# Changing a nanobody against a TIGR00725 family protein

A tyrosine sits beside a proline in a surface loop of this TIGR00725 family protein. That loop, a neighbouring helix and the glycines just beyond the helix form the site our nanobody addressed. Every structure and outcome here was computed, and none was measured.

Target sequence: MRVPGAVRIGVVGPDSDGATAEELQLAEEVGRLLAERGATVLCGGLGGVMEAACRAAVAHGGTTVGLLPDPDDSAANPYLTVALPTGIGELRNGLIVRASHAVISIGGSWGTLSEIALAVRTGTPCVALRSWQIVPRGRTASAPVPVDTAAEAVTAAYAAIGARTRPPDAEPR

Starting nanobody: QVQLVESGGALVQPGGSLRLSCAASGFTLRLLVYRWYRQAPGKEREWVAGMIREGDDTSYEDSVKGRFTISRDDARNTVYLQMNSLKPEDTAVYYCNVIKGGNYWGQGTQVTVSS

Predicted structure:
């Protein structure tokens, strides 16, 4: 069952081993802003960017949901309000994308790139905050929306969600 | 196994004060996040205050900032909400919430502010 009425924002980025101090600061700011908007923070439930976003979100009354790679939650960061073991390892990255109304990607790792790719492929709005910059070779294709600040990222995510739910005029997508 | 018990709810006049307590039991490790929520009749439950144990970081919903103070007593596994300058709109059931690898709730304590 989905969280009642709440917007679900996936926050993806490097774990404890890969995250820079700047990326952790951005993640904390994103987490705080999402909680202030009443959003649910959805993530892979581990350390680094995921933990920083969860920590700040819960400090501001937010809900945090982690989809854990293991069949138990022993590796879960301590700031999840809901920890969901999946047992499917890194393949749970696709579940994070599919369960999200929008995804905010912070920093760069190969795992993060896979989540970006799935978001773009499935039409889930994707915002790149100091993240992979993807340039299609000789094609016009969707790409993550690049931003530089946490406030820009949250604003862009909500704008993209609103655009999807707003009835278009006569011009289809 | 894990149990949270709120107490201290009462009927008070506007401008009065109350201190709510939330005693935690069944834990073997220190709690990491303490939150208070409230739910007025016919309304959704809303966040009131939060505290992260690490660093004693506190935060408050705008309408209570400056009037309410969250605090803790680690020796008693208890978190408090000091409520000053109470207003009729603070009337609600107040719930304690604790996060430690999971999300735990108490049963609530009634606060009524009326003349």
């Amino acid at each position: 069952m989905r969280v009642p009425g709440a917007v679900r924002i996936g926050v993806v980025g490097p774990d404890s081993d890969g995250a820079t101090a700047e990326e952790l600061q951005l993640a904390e700011e994103v987490g705080r802003l999402l909680a202030e908007r009443g959003a649910t923070v959805l993530c892979g439930g581990l350390g680094g960017v995921m933990e920083a976003a969860c920590r700040a979100a819960v400090a501001h009354g937010g809900t945090t949901v982690g989809l854990l790679p293991d069949p138990d939650d022993s590796a879960a960061n301590p700031y999840l309000t809901v920890a969901l073991p999946t047992g499917i390892g890194e393949l749970r990255n696709g579940l994070i994308v599919r369960a999200s109304h929008a995804v905010i990607s912070i920093g760069g790792s190969w795992g993060t790139l896979s989540e970006i790719a799935l978001a773009v492929r499935t039409g889930t709005p994707c915002v790149a905050l100091r993240s992979w910059q993807i340039v299609p070779r000789g094609r016009t294709a969707s790409a993550p929306v690049p931003v530089d600040t946490a406030a820009e990222a949250v604003t862009a995510a909500y704008a993209a969600i609103g655009a999807r739910t707003r009835p278009p005029d006569a011009e289809p997508r | 196994q894990v149990q949270l018990v709120e107490s201290g709810g009462a009927l008070v006049q506007p401008g009065g004060s109350l201190r709510l307590s939330c005693a935690a039991s069944g834990f073997t490790l220190r709690l990491l996040v303490y939150r208070w929520y409230r739910q007025a009749p016919g309304k959704e439950r809303e966040w009131v205050a939060g505290m992260i144990r690490e660093g004693d970081d506190t935060s408050y919903e705008d309408s209570v900032k400056g009037r309410f103070t969250i605090s803790r007593d680690d020796a008693r596994n208890t978190v408090y909400l000091q409520m000053n300058s109470l207003k009729p709109e603070d009337t609600a059931v107040y719930y304690c919430n604790v996060i430690k690898g999971g999300n735990y709730w108490g049963q609530g304590t009634q606060v009524t502010v009326s003349s």

Numbering runs sequentially along each chain, without an antibody scheme. In the starting model, the binder's Leu32 and Val33 covered the target's Pro78, Tyr79 and Val58. Binder Arg35, Tyr37 and Ser59 hydrogen-bonded to target backbone between Val58 and Gly62, and binder Asp57 formed a salt bridge with target Arg55.

A script chose the changes, all in the binder. Each mutant was built on the incumbent, the best design so far, and compared with it.

## Tyr34 to Met, Ile99 to Val

Modelled with the target, this mutant seemed a far weaker binder. It had no reliable docking position. Tyr34 had made no steady contact, while Ile99 in CDR3 had rested on target Val58. Either change could have been responsible.

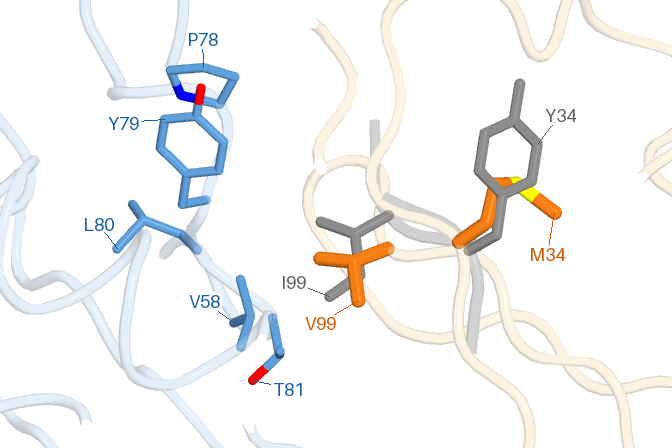
Ile99 to Val and Tyr34 to Met near target Val58 and Pro78 to Thr81, with old side chains gray, new ones orange and target residues blue. The close-ups each come from a single predicted structure, whose polar contacts are dashed; the discussion ignores those that don't recur across predictions.

## Ile52 to Leu, Gly101 to Ser, Asn103 to Tyr

The predicted effect on affinity was severely detrimental. Ile52 had lain against target Arg55 and Ala59, Gly101 had grazed target Pro78, and Asn103 had met target Thr81. With no trustworthy complex, the damage could not be traced.

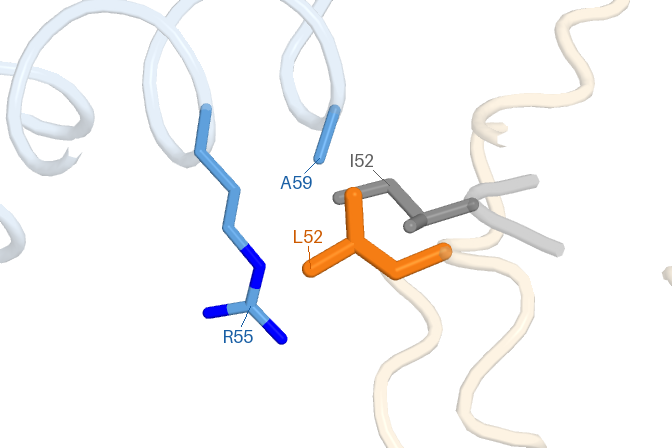
Ile52 to Leu beside target Arg55 and Ala59.

## Tyr34 to Met

Taken alone, this change was predicted to loosen binding greatly. The model found no settled arrangement, although this CDR1 tyrosine had no steady target contact to lose. Perhaps it supported the nanobody's own structure. It was also enough to account for the first mutant's result.

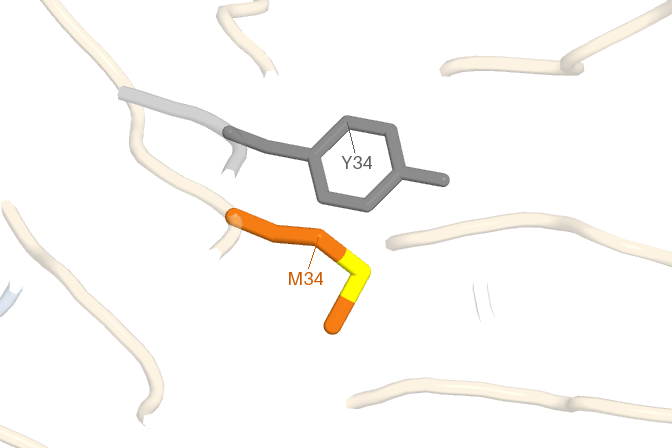
Tyr34 to Met, with no target residue close enough to draw.

## Leu32 to Val, Arg35 to Trp

This mutant modelled as a much weaker binder, with no convincing placement. Leu32 had touched target Pro78, and Arg35 had hydrogen-bonded to the backbone of target Val58 and Gly62. A rigid indole would struggle to copy arginine's reach, though that change was not isolated.

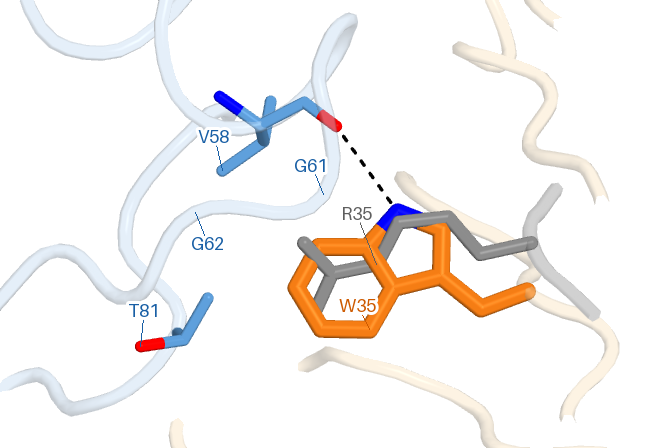
Arg35 to Trp near target Val58, Gly61, Gly62 and Thr81.

## Glu54 to Trp, Gly102 to Met

The expected effect on affinity was strongly harmful. Glu54 had only skimmed target Arg55 and Tyr79, and Gly102 target Leu80. Added bulk may have crowded the interface, but no dependable complex emerged to show it.

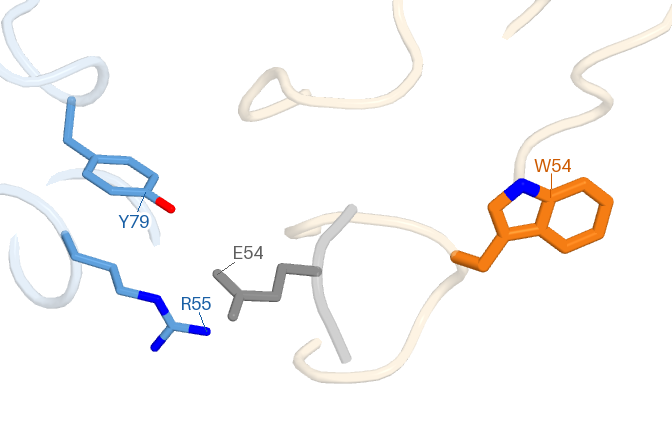
Glu54 to Trp, overlaid on the earlier pose, near target Arg55 and Tyr79.

## Leu31 to Arg

By itself, this change was predicted to bind less tightly than the incumbent. Neither residue at this CDR1 position held a steady contact. Binder Leu32 lost target Pro78 while binder Ile99 gained target Tyr79, a reshuffle that did not clearly explain the decline.

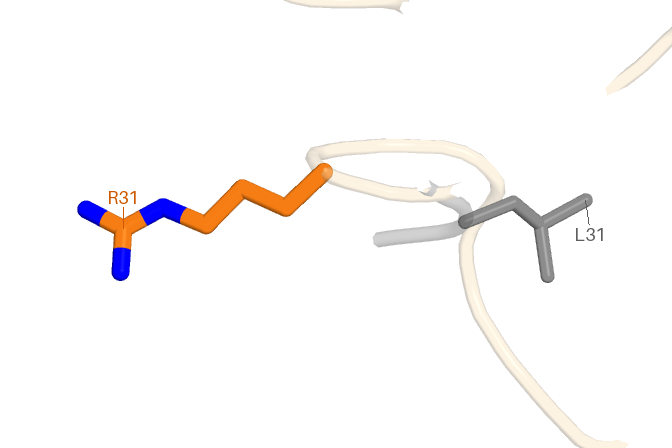
Leu31 to Arg, with the old binder overlaid on the new pose and no target residue close enough to draw.

## Ile99 to Val, Gly102 to Ala, Asn103 to Glu

In the modelled complex, this mutant seemed a far stronger binder, and it became the incumbent. Position 99 moved from target Val58 to Tyr79 and Thr81. Binder Gly101, Ala102 and Glu103 gained backbone-to-backbone hydrogen bonds with target Pro78, Leu80 and Thr81, respectively.

CDR3 had apparently settled alongside the target loop. Such pairing depends on the shape of the main chain, which side chains influence indirectly, and no single change could take the credit.

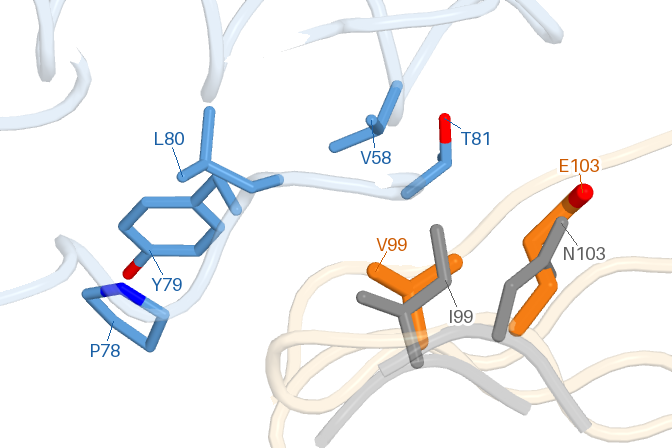
Ile99 to Val and Asn103 to Glu beside target Val58 and Pro78 to Thr81.

## Gly50 to Leu, Glu54 to Trp, Val99 to Ala

The computed effect on affinity was heavily detrimental, and the docking was uncertain. Leucine added bulk where Gly50 had brushed target Ala59, and tryptophan did so near target Arg55. Alanine shortened the side chain that had met target Tyr79 and Thr81. Any of these could have mattered.

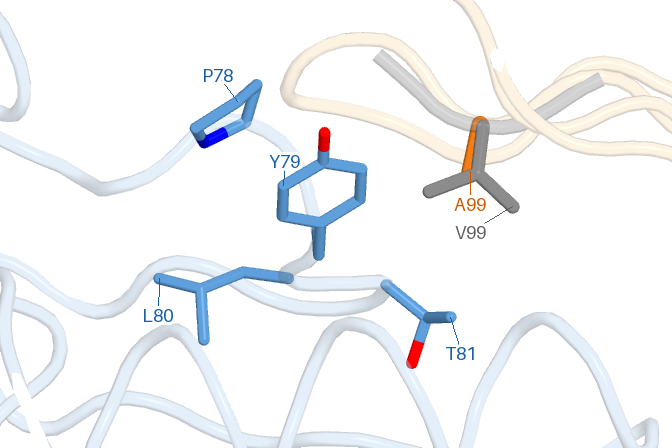
Val99 to Ala, overlaid on the earlier pose, near target Pro78 to Thr81.

## Leu32 to Val, Asp57 to Tyr

This pair was predicted to bind more tightly, and both changes were carried forward. Val32 kept target Pro78 and added Tyr79. In CDR2, position 57 gave up its salt bridge with target Arg55 to lie against target Ala59 and His60, hydrogen-bonding to the histidine. A ring with a polar tip plausibly suited that helix end better than an exposed charge, although Val32 may have contributed too.

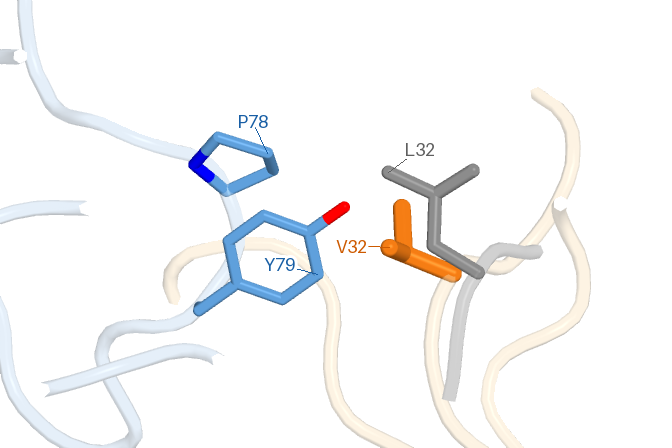
Leu32 to Val beside target Pro78 and Tyr79.

## Arg30 to Gly, Ile52 to Val

As modelled, this mutant seemed no different as a binder, so the incumbent stayed. Position 30 had no steady contact before or after. Valine still reached target Arg55 and Ala59, suggesting that isoleucine's extra carbon was dispensable.

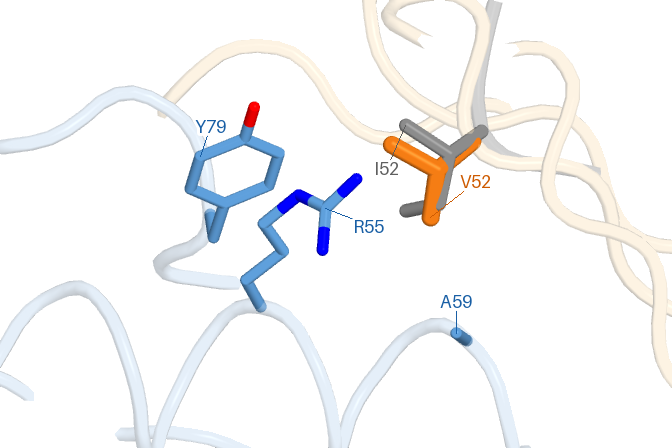
Ile52 to Val near target Arg55, Ala59 and Tyr79.

## Arg35 to Tyr, Ile52 to Phe

The predicted effect on affinity was very damaging, and no credible complex formed. Tyrosine replaced the arginine that had bonded to the backbone of target Val58 and Gly62. Phenylalanine put a ring where isoleucine had fitted against the target helix. Lost hydrogen bonds and crowding were both possible causes.

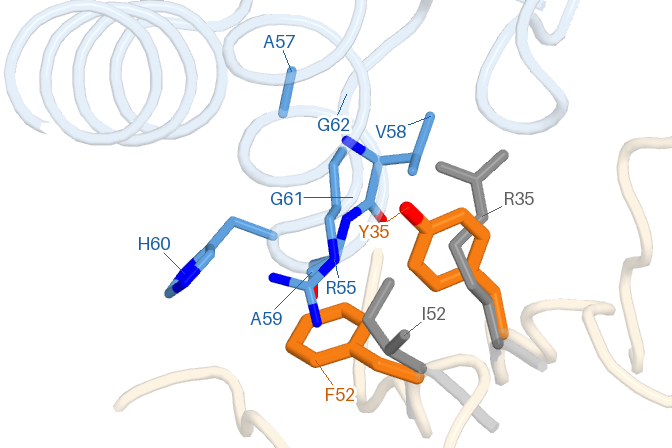
Arg35 to Tyr and Ile52 to Phe, overlaid on the earlier pose, near target Arg55 and Ala57 to Gly62.

## Val33 to Trp, Lys100 to Asn

This mutant was expected to bind far less tightly than the incumbent. It could not be placed with confidence. Val33 had nestled between target Val58 and Tyr79, whereas Lys100 had scarcely met target Pro78. That made the bulky tryptophan the likelier culprit, though unproven.

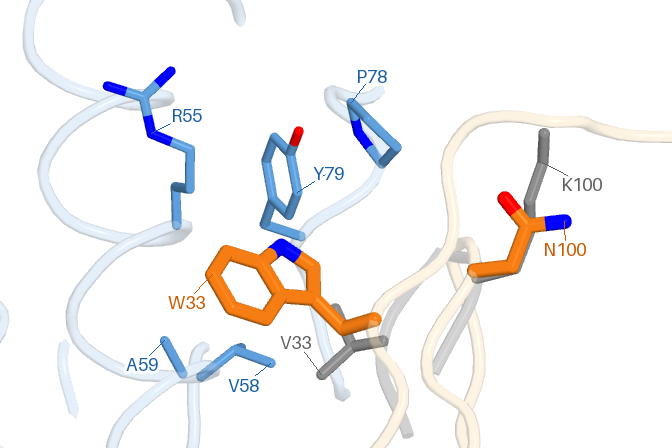
Val33 to Trp and Lys100 to Asn near target Arg55, Val58, Ala59, Pro78 and Tyr79.

## Leu31 to Arg, on the updated incumbent

Modelled in this background, the mutant seemed a stronger binder, and it became the incumbent. Where leucine had made no steady contact, arginine formed a salt bridge with target Glu51 and leaned on Pro78. Binder Val32 lost target Pro78 and Tyr79, while binder Val99 gained target Val58.

The same change had been unfavorable in the starting design. The intervening changes presumably positioned CDR1 so that arginine could reach the glutamate.

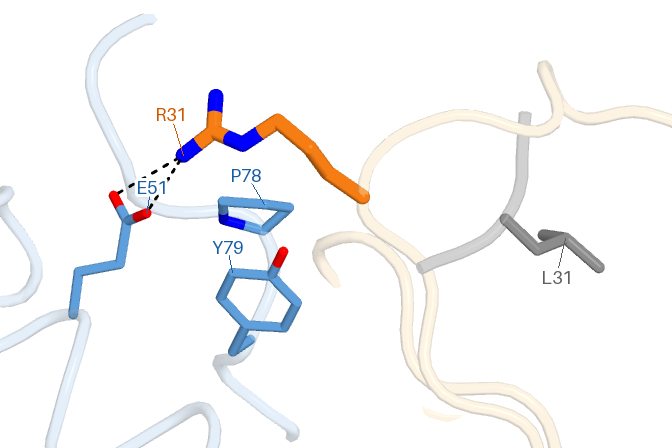
Leu31 to Arg near target Glu51, Pro78 and Tyr79, with the old binder overlaid on the new pose.

## Arg31 to Glu

The expected effect on affinity was detrimental. Glutamate kept the contact with target Pro78 but lost the salt bridge to target Glu51. This single change suggested that the charge pairing mattered in this background.

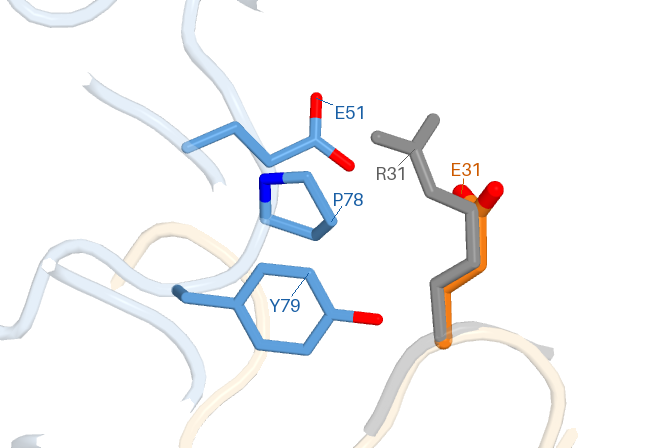
Arg31 to Glu near target Glu51, Pro78 and Tyr79.

## Ile52 to Leu

Taken alone, this change was predicted to bind about as tightly as the incumbent, and it was not kept. Leucine covered target Arg55 and Ala59 just as isoleucine had. The patch appeared to accept a modest aliphatic side chain regardless of branching.

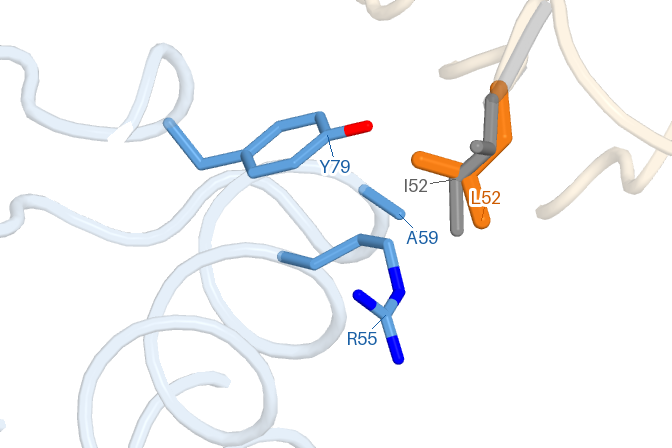
Ile52 to Leu near target Arg55, Ala59 and Tyr79.

## Val33 to Ile, Ile52 to Gln, Lys100 to Leu

In the model, this mutant seemed a much weaker binder. Ile33 kept target Val58, Ala59 and Tyr79 and added Arg55. Gln52 kept target Arg55 but lost Ala59, and position 100 still hardly reached target Pro78. Crowding at 33 or polarity at 52 might have been responsible, but the changes were not separated.

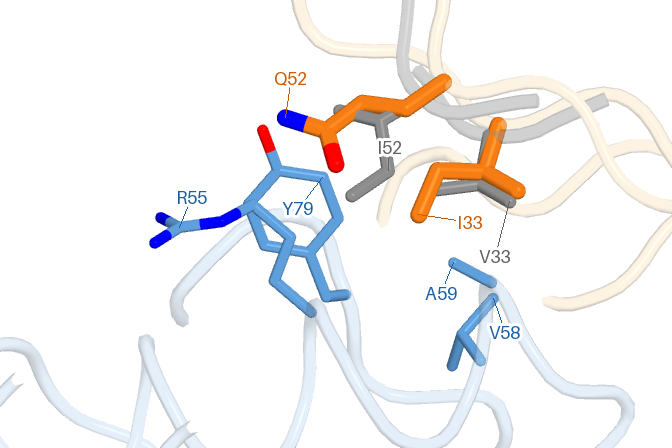
Val33 to Ile and Ile52 to Gln near target Arg55, Val58, Ala59 and Tyr79.

## Gly50 to Ser, Tyr57 to Phe, Ala102 to Leu

The computed effect on affinity was sharply detrimental. Ser50 gained a hydrogen bond to the backbone of target Ala59. However, Phe57, lacking a hydroxyl, lost the hydrogen bond to target His60, and binder Ser59 slipped off that histidine. Leu102 lost the backbone bond to target Leu80. Together, these losses probably outweighed the gain.

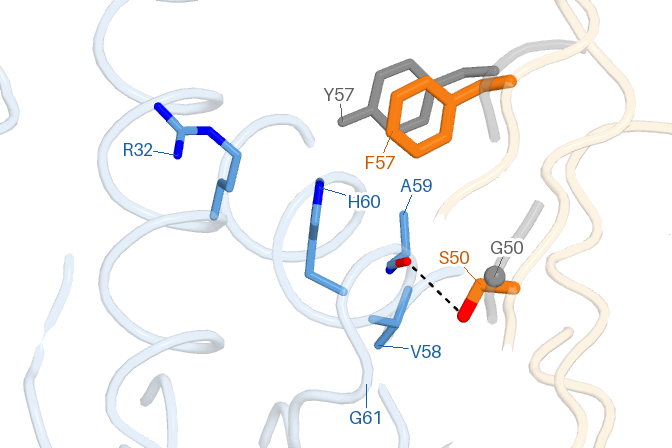
Tyr57 to Phe and Gly50 to Ser near target Arg32 and Val58 to Gly61.

## Arg35 to Tyr, Gly50 to Lys, Ser59 to Thr

This mutant was predicted to bind far less tightly, and its placement was unresolved. Arg35 and Ser59 had both hydrogen-bonded to target backbone, and Gly50 had sat close to target Ala59. All three changes disturbed the same region, so blame could not be divided.

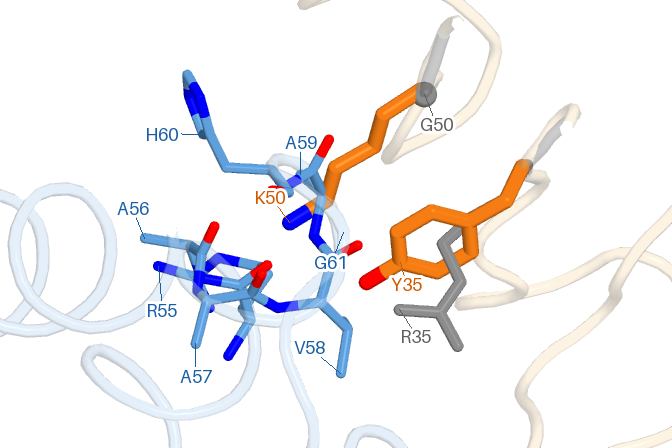
Arg35 to Tyr and Gly50 to Lys, overlaid on the earlier pose, near target Arg55 to Gly61.

## What this target wants from a binder

The best design carried Arg31, Val32, Tyr57, Val99, Ala102 and Glu103. It was predicted to bind far better than the start, with a confidently modelled interface.

Final nanobody: QVQLVESGGALVQPGGSLRLSCAASGFTLRRVVYRWYRQAPGKEREWVAGMIREGDYTSYEDSVKGRFTISRDDARNTVYLQMNSLKPEDTAVYYCNVVKGAEYWGQGTQVTVSS

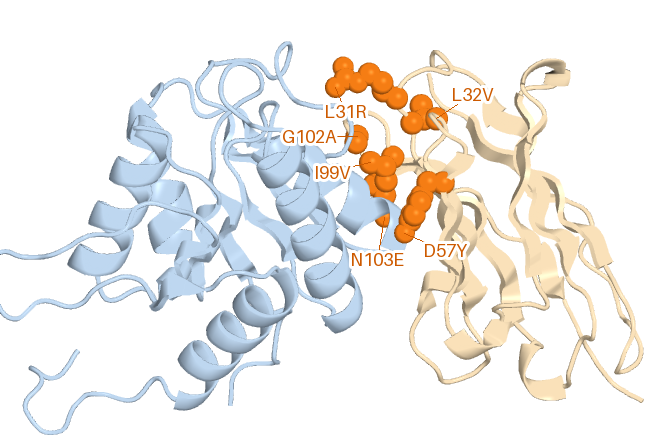
The final complex, with the target pale blue, the binder pale orange and changed side chains as orange spheres.

The predictions favored a binder that satisfied the target's exposed backbone. Binder Arg35, Tyr37 and Ser59 did this around the helix end, with Trp47 against target His60 and Gly61. Binder Gly101 and Ala102 paired with the loop at target Pro78 and Leu80, while Glu103 rested on target Thr81.

Between those regions, the models favored compact aliphatic side chains: valine at binder positions 33 and 99 against target Val58 and Tyr79, and isoleucine, leucine or valine at 52. At the edges, they favored tyrosine at 57 for target His60, and arginine at 31 once it could reach target Glu51.

The predictions argued against methionine in place of binder Tyr34, and against glutamate in place of Arg31. Aromatics at 35, larger residues at 33, anything but glycine at 50, tryptophan at 54 and long side chains at 102 also appeared only in much poorer mutants. Those always came with other changes, so they remained cautions rather than rules.